Engineer: What surface does the binder cover on this target, a YbjN domain-containing protein from Actinomycetes?

The target: MSIDPAGLPNFGAEPSPNDGGPETEIQMVRPDQDLIKQLLDQLELKYGVDEDGDLVAPYEGFRVVYMFRGEQGELFMLRTYYDREFPIEERPTVLDALDQWNRDTLWPKAYTHTREDGKVFLATEYQLVTVNQVNLDFFVSNLASWMDASIRFDGWIAERLGLEQQASEGEGGKGGDDAEGDAPQGA

The starting 64-residue minibinder: METLFERFARVAASVSDPELRERLKEEFKPFLKELLKKQYKGSEESEEIYEKYARLIDEIFDAQ

Co-folded model of the target and the binder:
Amino acid sequence: MSIDPAGLPNFGAEPSPNDGGPETEIQMVRPDQDLIKQLLDQLELKYGVDEDGDLVAPYEGFRVVYMFRGEQGELFMLRTYYDREFPIEERPTVLDALDQWNRDTLWPKAYTHTREDGKVFLATEYQLVTVNQVNLDFFVSNLASWMDASIRFDGWIAERLGLEQQASEGEGGKGGDDAEGDAPQGA
Amino acid sequence: METLFERFARVAASVSDPELRERLKEEFKPFLKELLKKQYKGSEESEEIYEKYARLIDEIFDAQ
Repeated sequence: MSIDPAGLPNFGAEPSPNDGGPETEIQMVRPDQDLIKQLLDQLELKYGVDEDGDLVAPYEGFRVVYMFRGEQGELFMLRTYYDREFPIEERPTVLDALDQWNRDTLWPKAYTHTREDGKVFLATEYQLVTVNQVNLDFFVSNLASWMDASIRFDGWIAERLGLEQQASEGEGGKGGDDAEGDAPQGA
Repeated sequence: METLFERFARVAASVSDPELRERLKEEFKPFLKELLKKQYKGSEESEEIYEKYARLIDEIFDAQ
């Protein structure tokens, strides 16, 4: 099932502008961290580089990590860490919810992480093998779709578990219009 | 020189079906707005940035 317009623009499901026609050039790129920085800069989106050298973009409710692995950097990995935390006693309930998500949703896959203090956190993850080059438009579409998937999963898990929705979910936010540099750092 | 964002919007706007093109434009804007709100916590800064890029989206789609 394709992702629907209410939460995710379907950038790749309709006739792709990359149709190979004479008026649309195909542009191949080697994806790397600098390409992602350019896109984030061009949209005035904040990011940093963590202690492992990976690019991290913080958002209200979650942070997105962009990773390049493999001997040639060919394994591109997207991971979103969600701010919601659960006491260890709730882990079975959280796991049941994630099992439902993973059975009912083709993408992305979600899992838990248990910290040493017993707090349970959530992550979603996706990998793309890029060999040497990929179509630029395809790659950018994957980045955009991942943002929507992260927003959707955060909203879904909150509803599924009866949690408070994030301030920016849907509309209105928390009613404040003040800038709130609330980006978590260190991950 | 065309930015990655401008190219992405131009490629999305190049679909031949006008009804589909309008839907893509109408999906693109709320997505961008939500993304900026989550980064800037819904501040006035996020709305100013959104309006700038929303106008750019309109210009790109209307040029098709």

Analyst: It covers a largely hydrophobic patch formed by helices and a short stretch of strand, with acidic residues around the rim. All structures and outcomes here are computed, and none comes from a measurement.

Engineer: Each mutant is compared with the parent, the best design so far. How does p.Glu27Arg/p.Tyr40Pro fare?

Analyst: It ranks far lower, with no reliable pose. In the parent, helix 2's Glu27 touches target Pro9, while Tyr40 lies against target Lys46 and hydrogen-bonds to the Glu44 backbone. Arginine reverses a charge and proline can disrupt a helix, so either could be responsible.

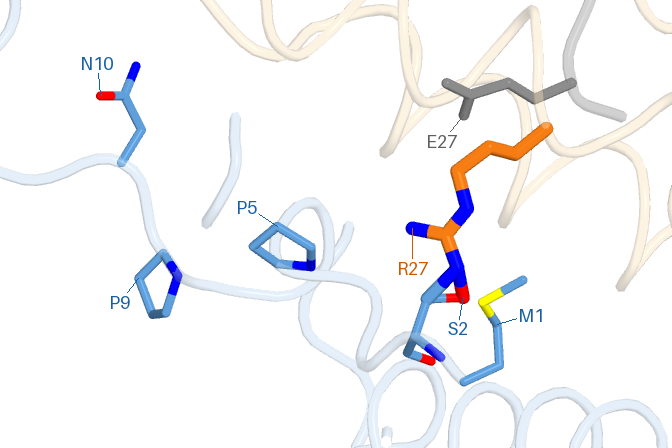
Position 27 in p.Glu27Arg near target Pro9 and Asn10, with the old side chain gray, the new one orange and target residues blue. Only one of the repeated predictions is pictured each time, with dashes for its possible hydrogen bonds; only those that persist from model to model count as bonds in the text.

Engineer: And p.Phe8Leu/p.Leu35Ile?

Analyst: This also ranks far lower. Phe8, on helix 1, rests on target Phe11, Val140 and Ser141, whereas leucine only grazes the latter two, and the binder shifts. Ile35, on helix 2, keeps target Leu45, Tyr59 and Met147. That points toward the lost ring, though the mutations aren't separated.

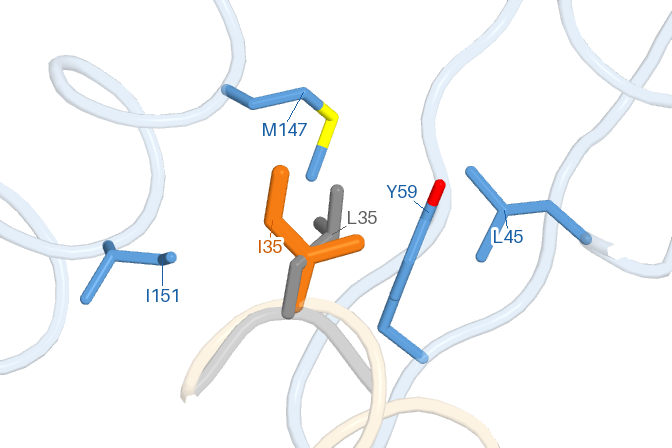
The p.Leu35Ile site with target Leu45, Tyr59, Met147 and Ile151.

Engineer: What does p.Val11Ala do?

Analyst: It drops far below the parent. Helix 1's Val11 sits against target Asp137, which alanine hardly reaches, and the pose moves. Valine's bulk may help seat the helix.

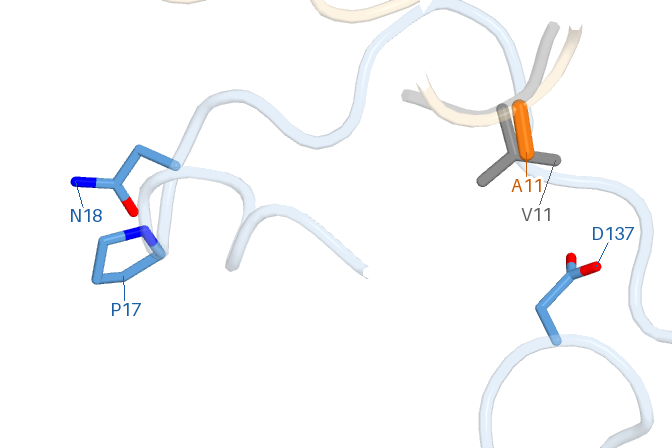
The p.Val11Ala site with target Pro17, Asn18 and Asp137.

Engineer: How about p.Lys38Asp?

Analyst: That ranks far lower and yields no dependable pose. Lys38, late in helix 2, lies along target Tyr59, Phe62 and Ile151, and forms a backbone-to-backbone hydrogen bond with Glu60. Aspartate is probably too short for that surface, and brings negative charge to an acidic rim.

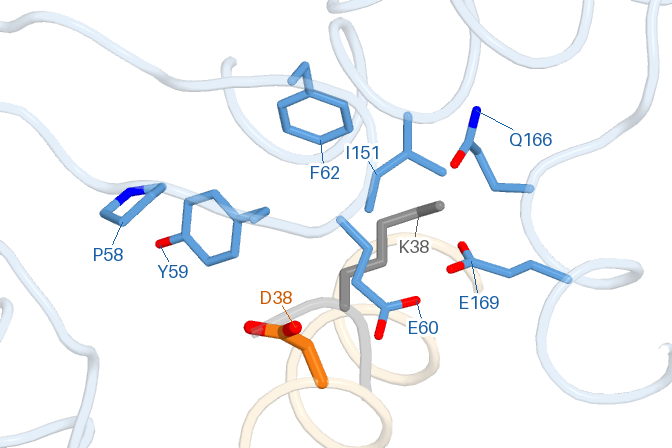
The p.Lys38Asp site with target Tyr59, Glu60, Phe62 and Ile151.

Engineer: What happens with p.Lys52Leu?

Analyst: The mutant ranks far lower, and its placement is uncertain. Lys52, on helix 3, forms a salt bridge with target Glu44. Leucine cannot, which suggests this charge pair helps position the binder.

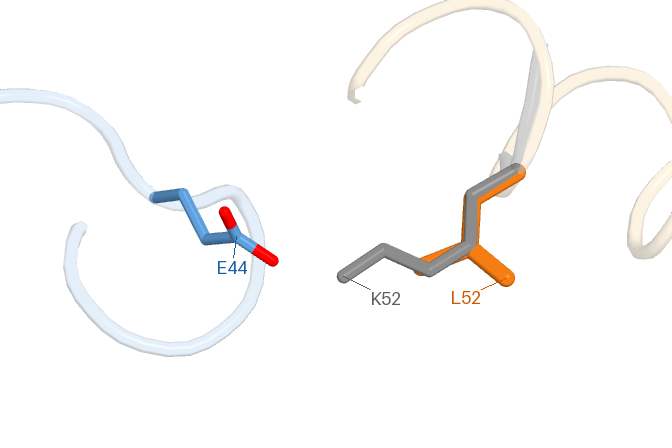
The p.Lys52Leu mutant laid onto the parent's pose, beside target Glu44.

Engineer: And p.Phe31Leu?

Analyst: It ranks higher and becomes the parent. Leu31, on helix 2, retains target Ala144, Met147 and Asp148 but lets go of Phe11. The binder shifts, bringing Leu32 onto target Leu43, Leu36 onto Leu45, and the Phe5 backbone into a hydrogen bond with Gln42. The smaller side chain may let helix 2 settle against the hydrophobic patch.

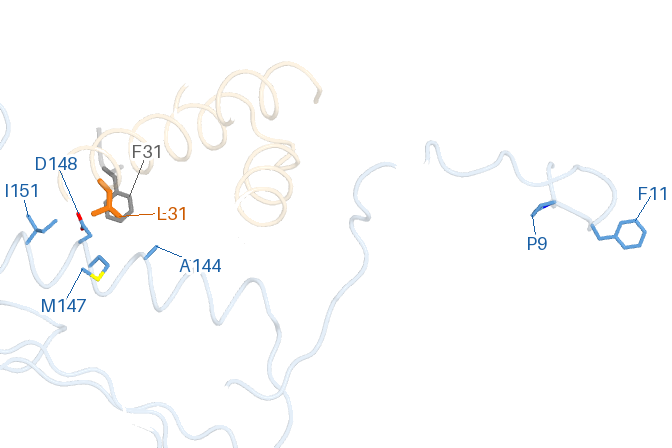
The p.Phe31Leu site with target Phe11, Ala144, Met147 and Asp148.

Engineer: Where does p.Arg7Leu land?

Analyst: Lower than the new parent. Helix 1's Arg7 hydrogen-bonds to target Gln27 and the Glu25 backbone, and pairs with Asp137. Leucine offers only nonpolar contact with target Gln27 and Leu136, apparently a poor exchange on this polar edge.

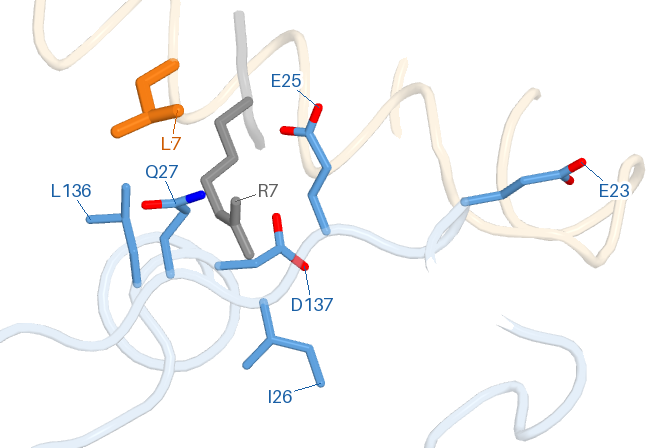
The p.Arg7Leu site with target Glu25, Gln27, Leu136 and Asp137.

Engineer: What about p.Phe5His?

Analyst: It ranks lower. Phe5, on helix 1, touches target Leu43 and bonds through its backbone to Gln42. His5 holds no lasting contact, and the binder slides so that its Glu2 and Leu4 take over those partners. A more polar ring probably suits the leucine surface less well.

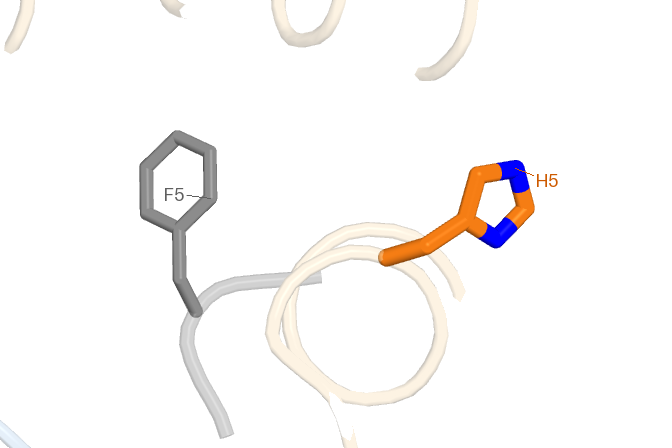
The p.Phe5His site, with the parent laid onto the new pose and no target residue close enough to draw.

Engineer: And p.Phe5Leu/p.Lys41Ala?

Analyst: The pair ranks far lower, without a trustworthy pose. Leucine keeps position 5 hydrophobic but removes the ring beside target Leu43. Lys41, in a binder loop, has no persistent target contact. Ring shape may matter, but an indirect effect of Ala41 remains possible.

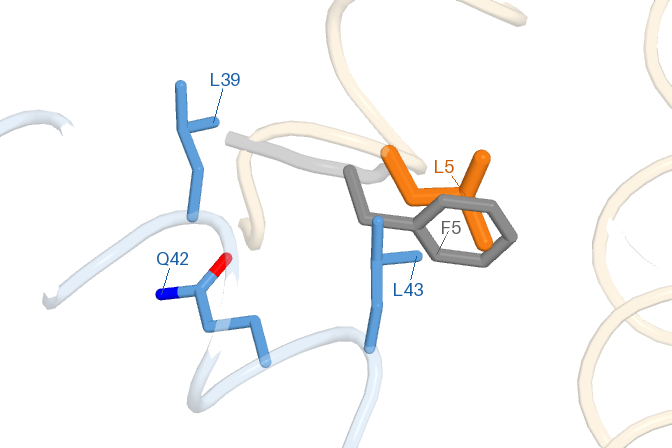
The p.Phe5Leu site with target Leu39, Gln42 and Leu43.

Engineer: How does p.Lys38Asn compare?

Analyst: It ranks far lower. Asparagine still touches target Tyr59 and Glu60 and hydrogen-bonds to the Glu60 backbone, but loses Phe62 and the backbone-to-backbone bond. Since this residue is neutral, aspartate's negative charge may not be its only problem: length, positive charge or both seem needed.

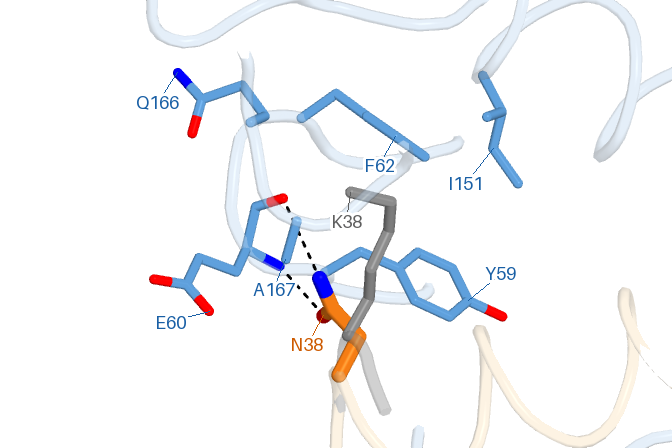
The p.Lys38Asn site with target Tyr59, Glu60 and Phe62.

Engineer: What comes of p.Pro30Ala/p.Lys37Arg/p.Lys38Arg?

Analyst: This one ranks higher, and all three helix 2 mutations carry forward. Lys37 only brushes the target's tail, whereas Arg37 forms a salt bridge with Glu60. Arg38 keeps lysine's contacts and adds another bond to the target Glu60 backbone, contact with Gln166 and a salt bridge to Asp154. Arginine's reach plausibly suits this acidic rim. Position 30 stays off the interface, but alanine may steady the helix, so the credit can't be divided.

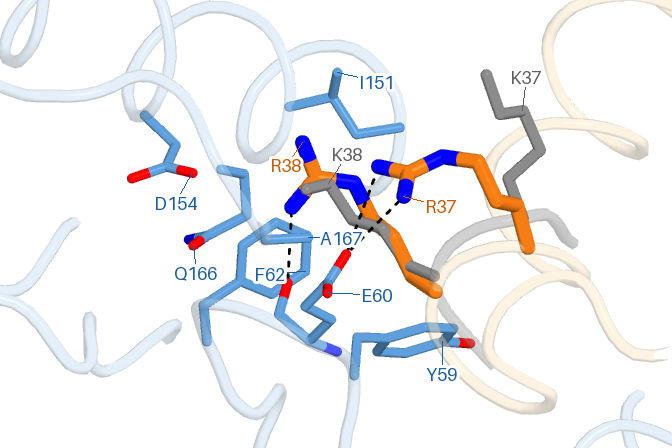
The p.Lys37Arg/p.Lys38Arg sites with target Tyr59, Glu60, Phe62 and Asp154.

Engineer: And p.Val15Gly/p.Leu35Phe/p.Tyr40Asn?

Analyst: Far lower is where that ranks. Phe35 trades target Leu45 for Phe62 and Ile151. Asn40 hydrogen-bonds to target Lys46 but gives up tyrosine's bond to the Glu44 backbone, and binder Tyr53 loses packing against target Gln42 and Leu43. Loop position 15 has no regular contact either way, though glycine could loosen the fold. Any of these might contribute.

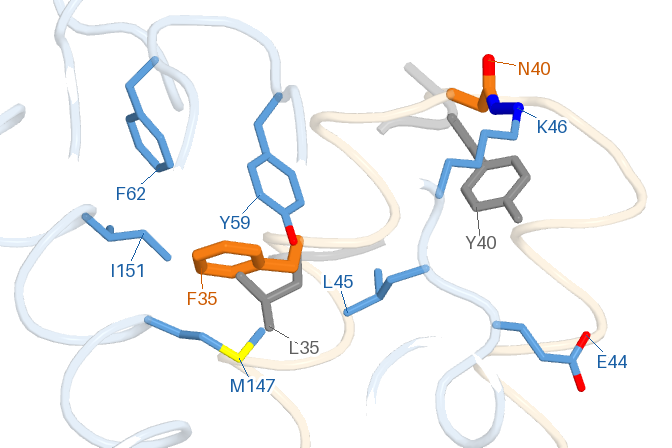
The p.Leu35Phe/p.Tyr40Asn sites with target Glu44, Leu45, Lys46, Tyr59 and Phe62.

Engineer: What about p.Phe8Leu/p.Leu31Phe/p.Arg38Lys?

Analyst: It ranks far lower, and the pose moves. Leu8 loses target Val140, Ser141 and Ala144, Lys38 loses the bridge to Asp154, and Phe31 meets Ala144 and Met147 as leucine does. Both mutants containing Leu8 fall sharply, but this one also reverses earlier accepted mutations, so blame is unclear.

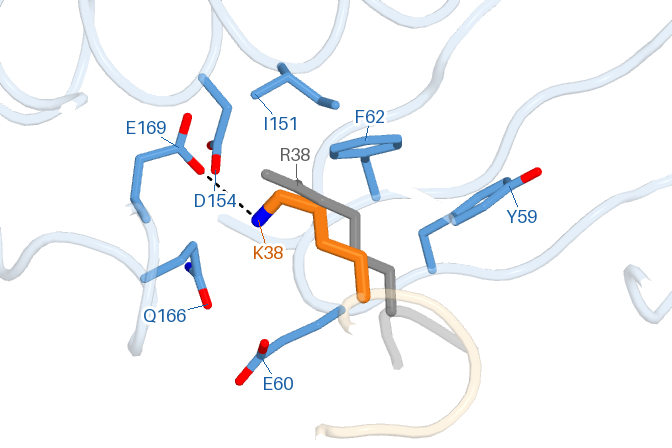
The p.Arg38Lys site with target Tyr59, Glu60, Phe62 and Asp154.

Engineer: How does p.Lys25Arg/p.Tyr53His do?

Analyst: It ranks higher, making it the parent. On helix 3, Tyr53 hydrogen-bonds to target Glu44 and the Gln42 backbone. His53 bonds to the target Leu43 backbone instead, still lying against Leu43 and Glu44, and binder Leu32 regains a contact with Leu43. The smaller ring may fit more snugly. Position 25, on helix 2, stays clear of the target, though arginine could help indirectly.

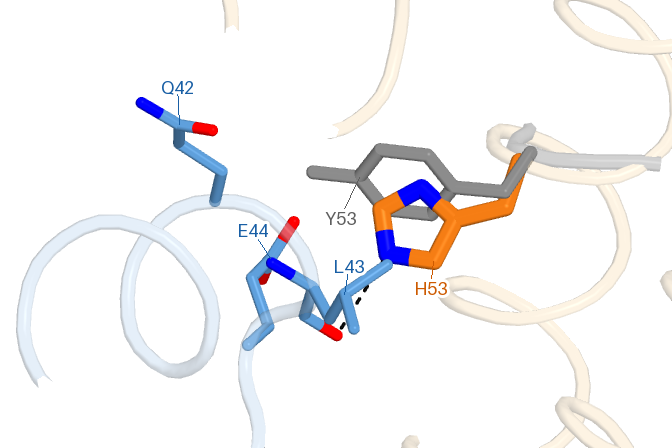
The p.Tyr53His site with target Gln42, Leu43 and Glu44.

Engineer: And p.Leu4Lys/p.Arg38Tyr/p.Gln39Arg?

Analyst: That ranks far lower, with no credible pose. Lysine puts a charge where helix 1's Leu4 nestles among target Leu35, Gln38, Leu39 and Leu136. Tyr38 cannot form the salt bridge to target Asp154. Arg39 replaces a helix 2 glutamine that bonds to the backbones of target Lys46 and Pro58. Each is a plausible cause.

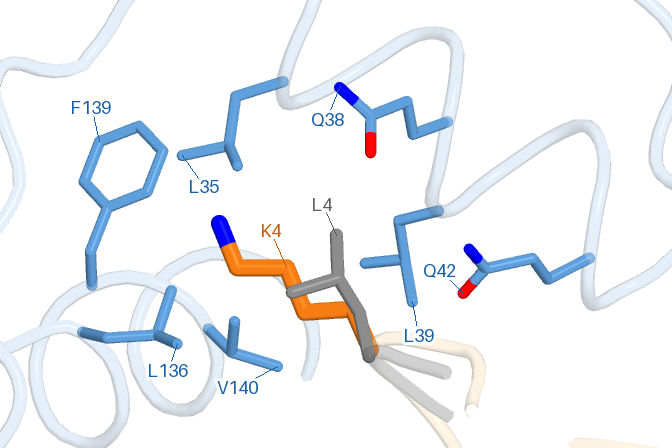
The p.Leu4Lys site, with the mutant laid onto the parent's pose, near target Leu35, Gln38, Leu39 and Leu136.

Engineer: What does p.Arg7Tyr/p.Arg37Ser/p.Ile49Met give?

Analyst: A lower rank, and a shifted pose. Tyr7 touches target Asp137 and Val140 and hydrogen-bonds to Ser141, but arginine's links to Asp137 and Glu25 are gone. Ser37 loses target Glu60, while Met49, on helix 3, meets Glu44 as isoleucine does. The missing charge pairs are the likeliest explanation.

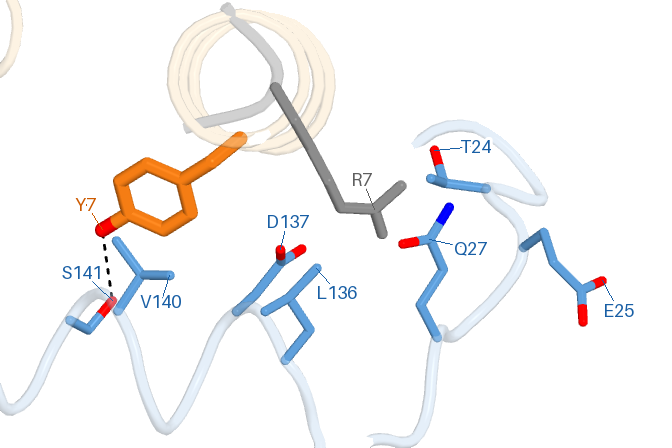
The p.Arg7Tyr site with target Glu25, Asp137, Val140 and Ser141.

Engineer: How about p.Leu4Glu/p.Arg38Asn?

Analyst: The mutant ranks far lower. Glu4 hydrogen-bonds to target Gln42 but leaves the leucine cluster, and Asn38 loses Phe62 and Asp154. As the binder moves, the salt bridges from its Arg7 and Arg37 also break. Asn38 does badly alone in an earlier parent, so the share due to Glu4 is unknown.

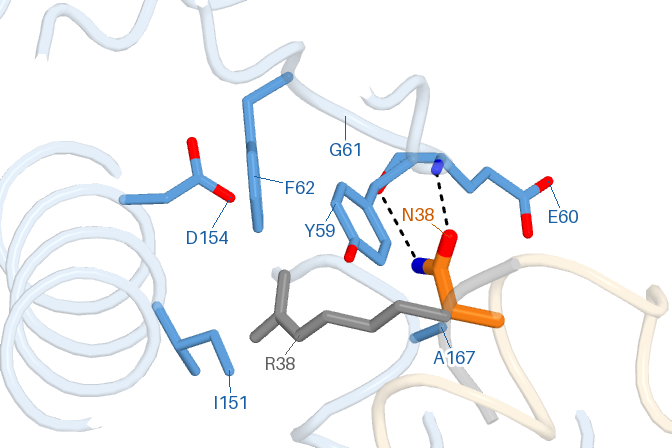
The p.Arg38Asn site with target Tyr59, Glu60, Phe62 and Asp154.

Engineer: And p.Arg7Leu/p.Arg10His?

Analyst: It ranks lower. Leu7 touches target Asp137 and Val140 without arginine's salt bridge or its bond to Glu25. Further along helix 1, His10 reaches target Thr24 and the Glu23 backbone, where this parent's Arg10 has no stable contact. That apparently doesn't compensate, consistent with the result for Leu7 alone.

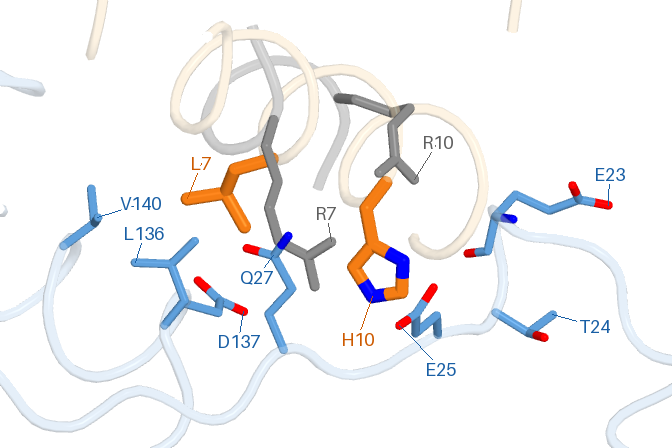
The p.Arg7Leu/p.Arg10His sites with target Glu23, Thr24, Glu25, Asp137 and Val140.

Engineer: Which design is best overall?

Analyst: The one carrying p.Lys25Arg/p.Pro30Ala/p.Phe31Leu/p.Lys37Arg/p.Lys38Arg/p.Tyr53His. It ranks far higher than the start, and its interface is confidently predicted.

Its sequence: METLFERFARVAASVSDPELRERLREEFKALLKELLRRQYKGSEESEEIYEKHARLIDEIFDAQ

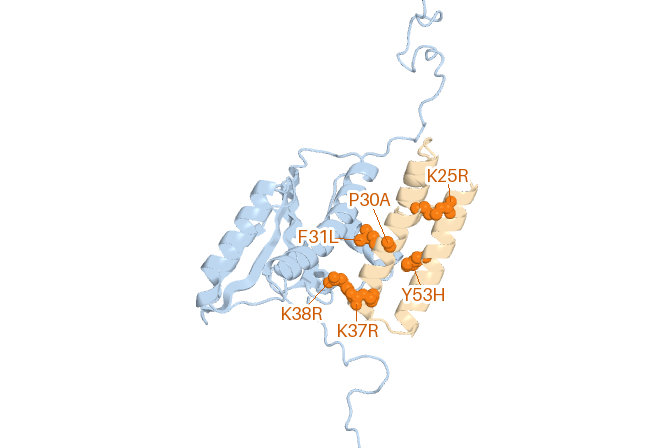
The whole final complex, with the target pale blue, the binder pale orange and side chains that differ from the start as orange spheres.

Engineer: So what does this target want from a binder?

Analyst: The predictions favor a closely fitted hydrophobic center. On helix 1, that means Leu4 in the target's leucine cluster, Phe5 against Leu43, Phe8 over Val140, Ser141 and Ala144, and Val11 against Asp137. On helix 2, leucine is preferred to phenylalanine at 31, with Leu32, Leu35 and Leu36 covering target Leu43, Leu45 and Tyr59.

Around the rim they favor long, positive side chains: binder Arg7 for target Asp137, Arg37 for Glu60, Arg38 for Asp154 and Lys52 for Glu44. Binder Gln39, Tyr40 and His53 add hydrogen bonds to the target's backbone.

They argue against short side chains at binder position 38, leucine at 7 or 52, alanine at 11 and histidine at 5. Charge at 4, leucine at 8 and replacements at 35, 39 or 40 also look unfavorable, though that evidence comes only from combined mutations.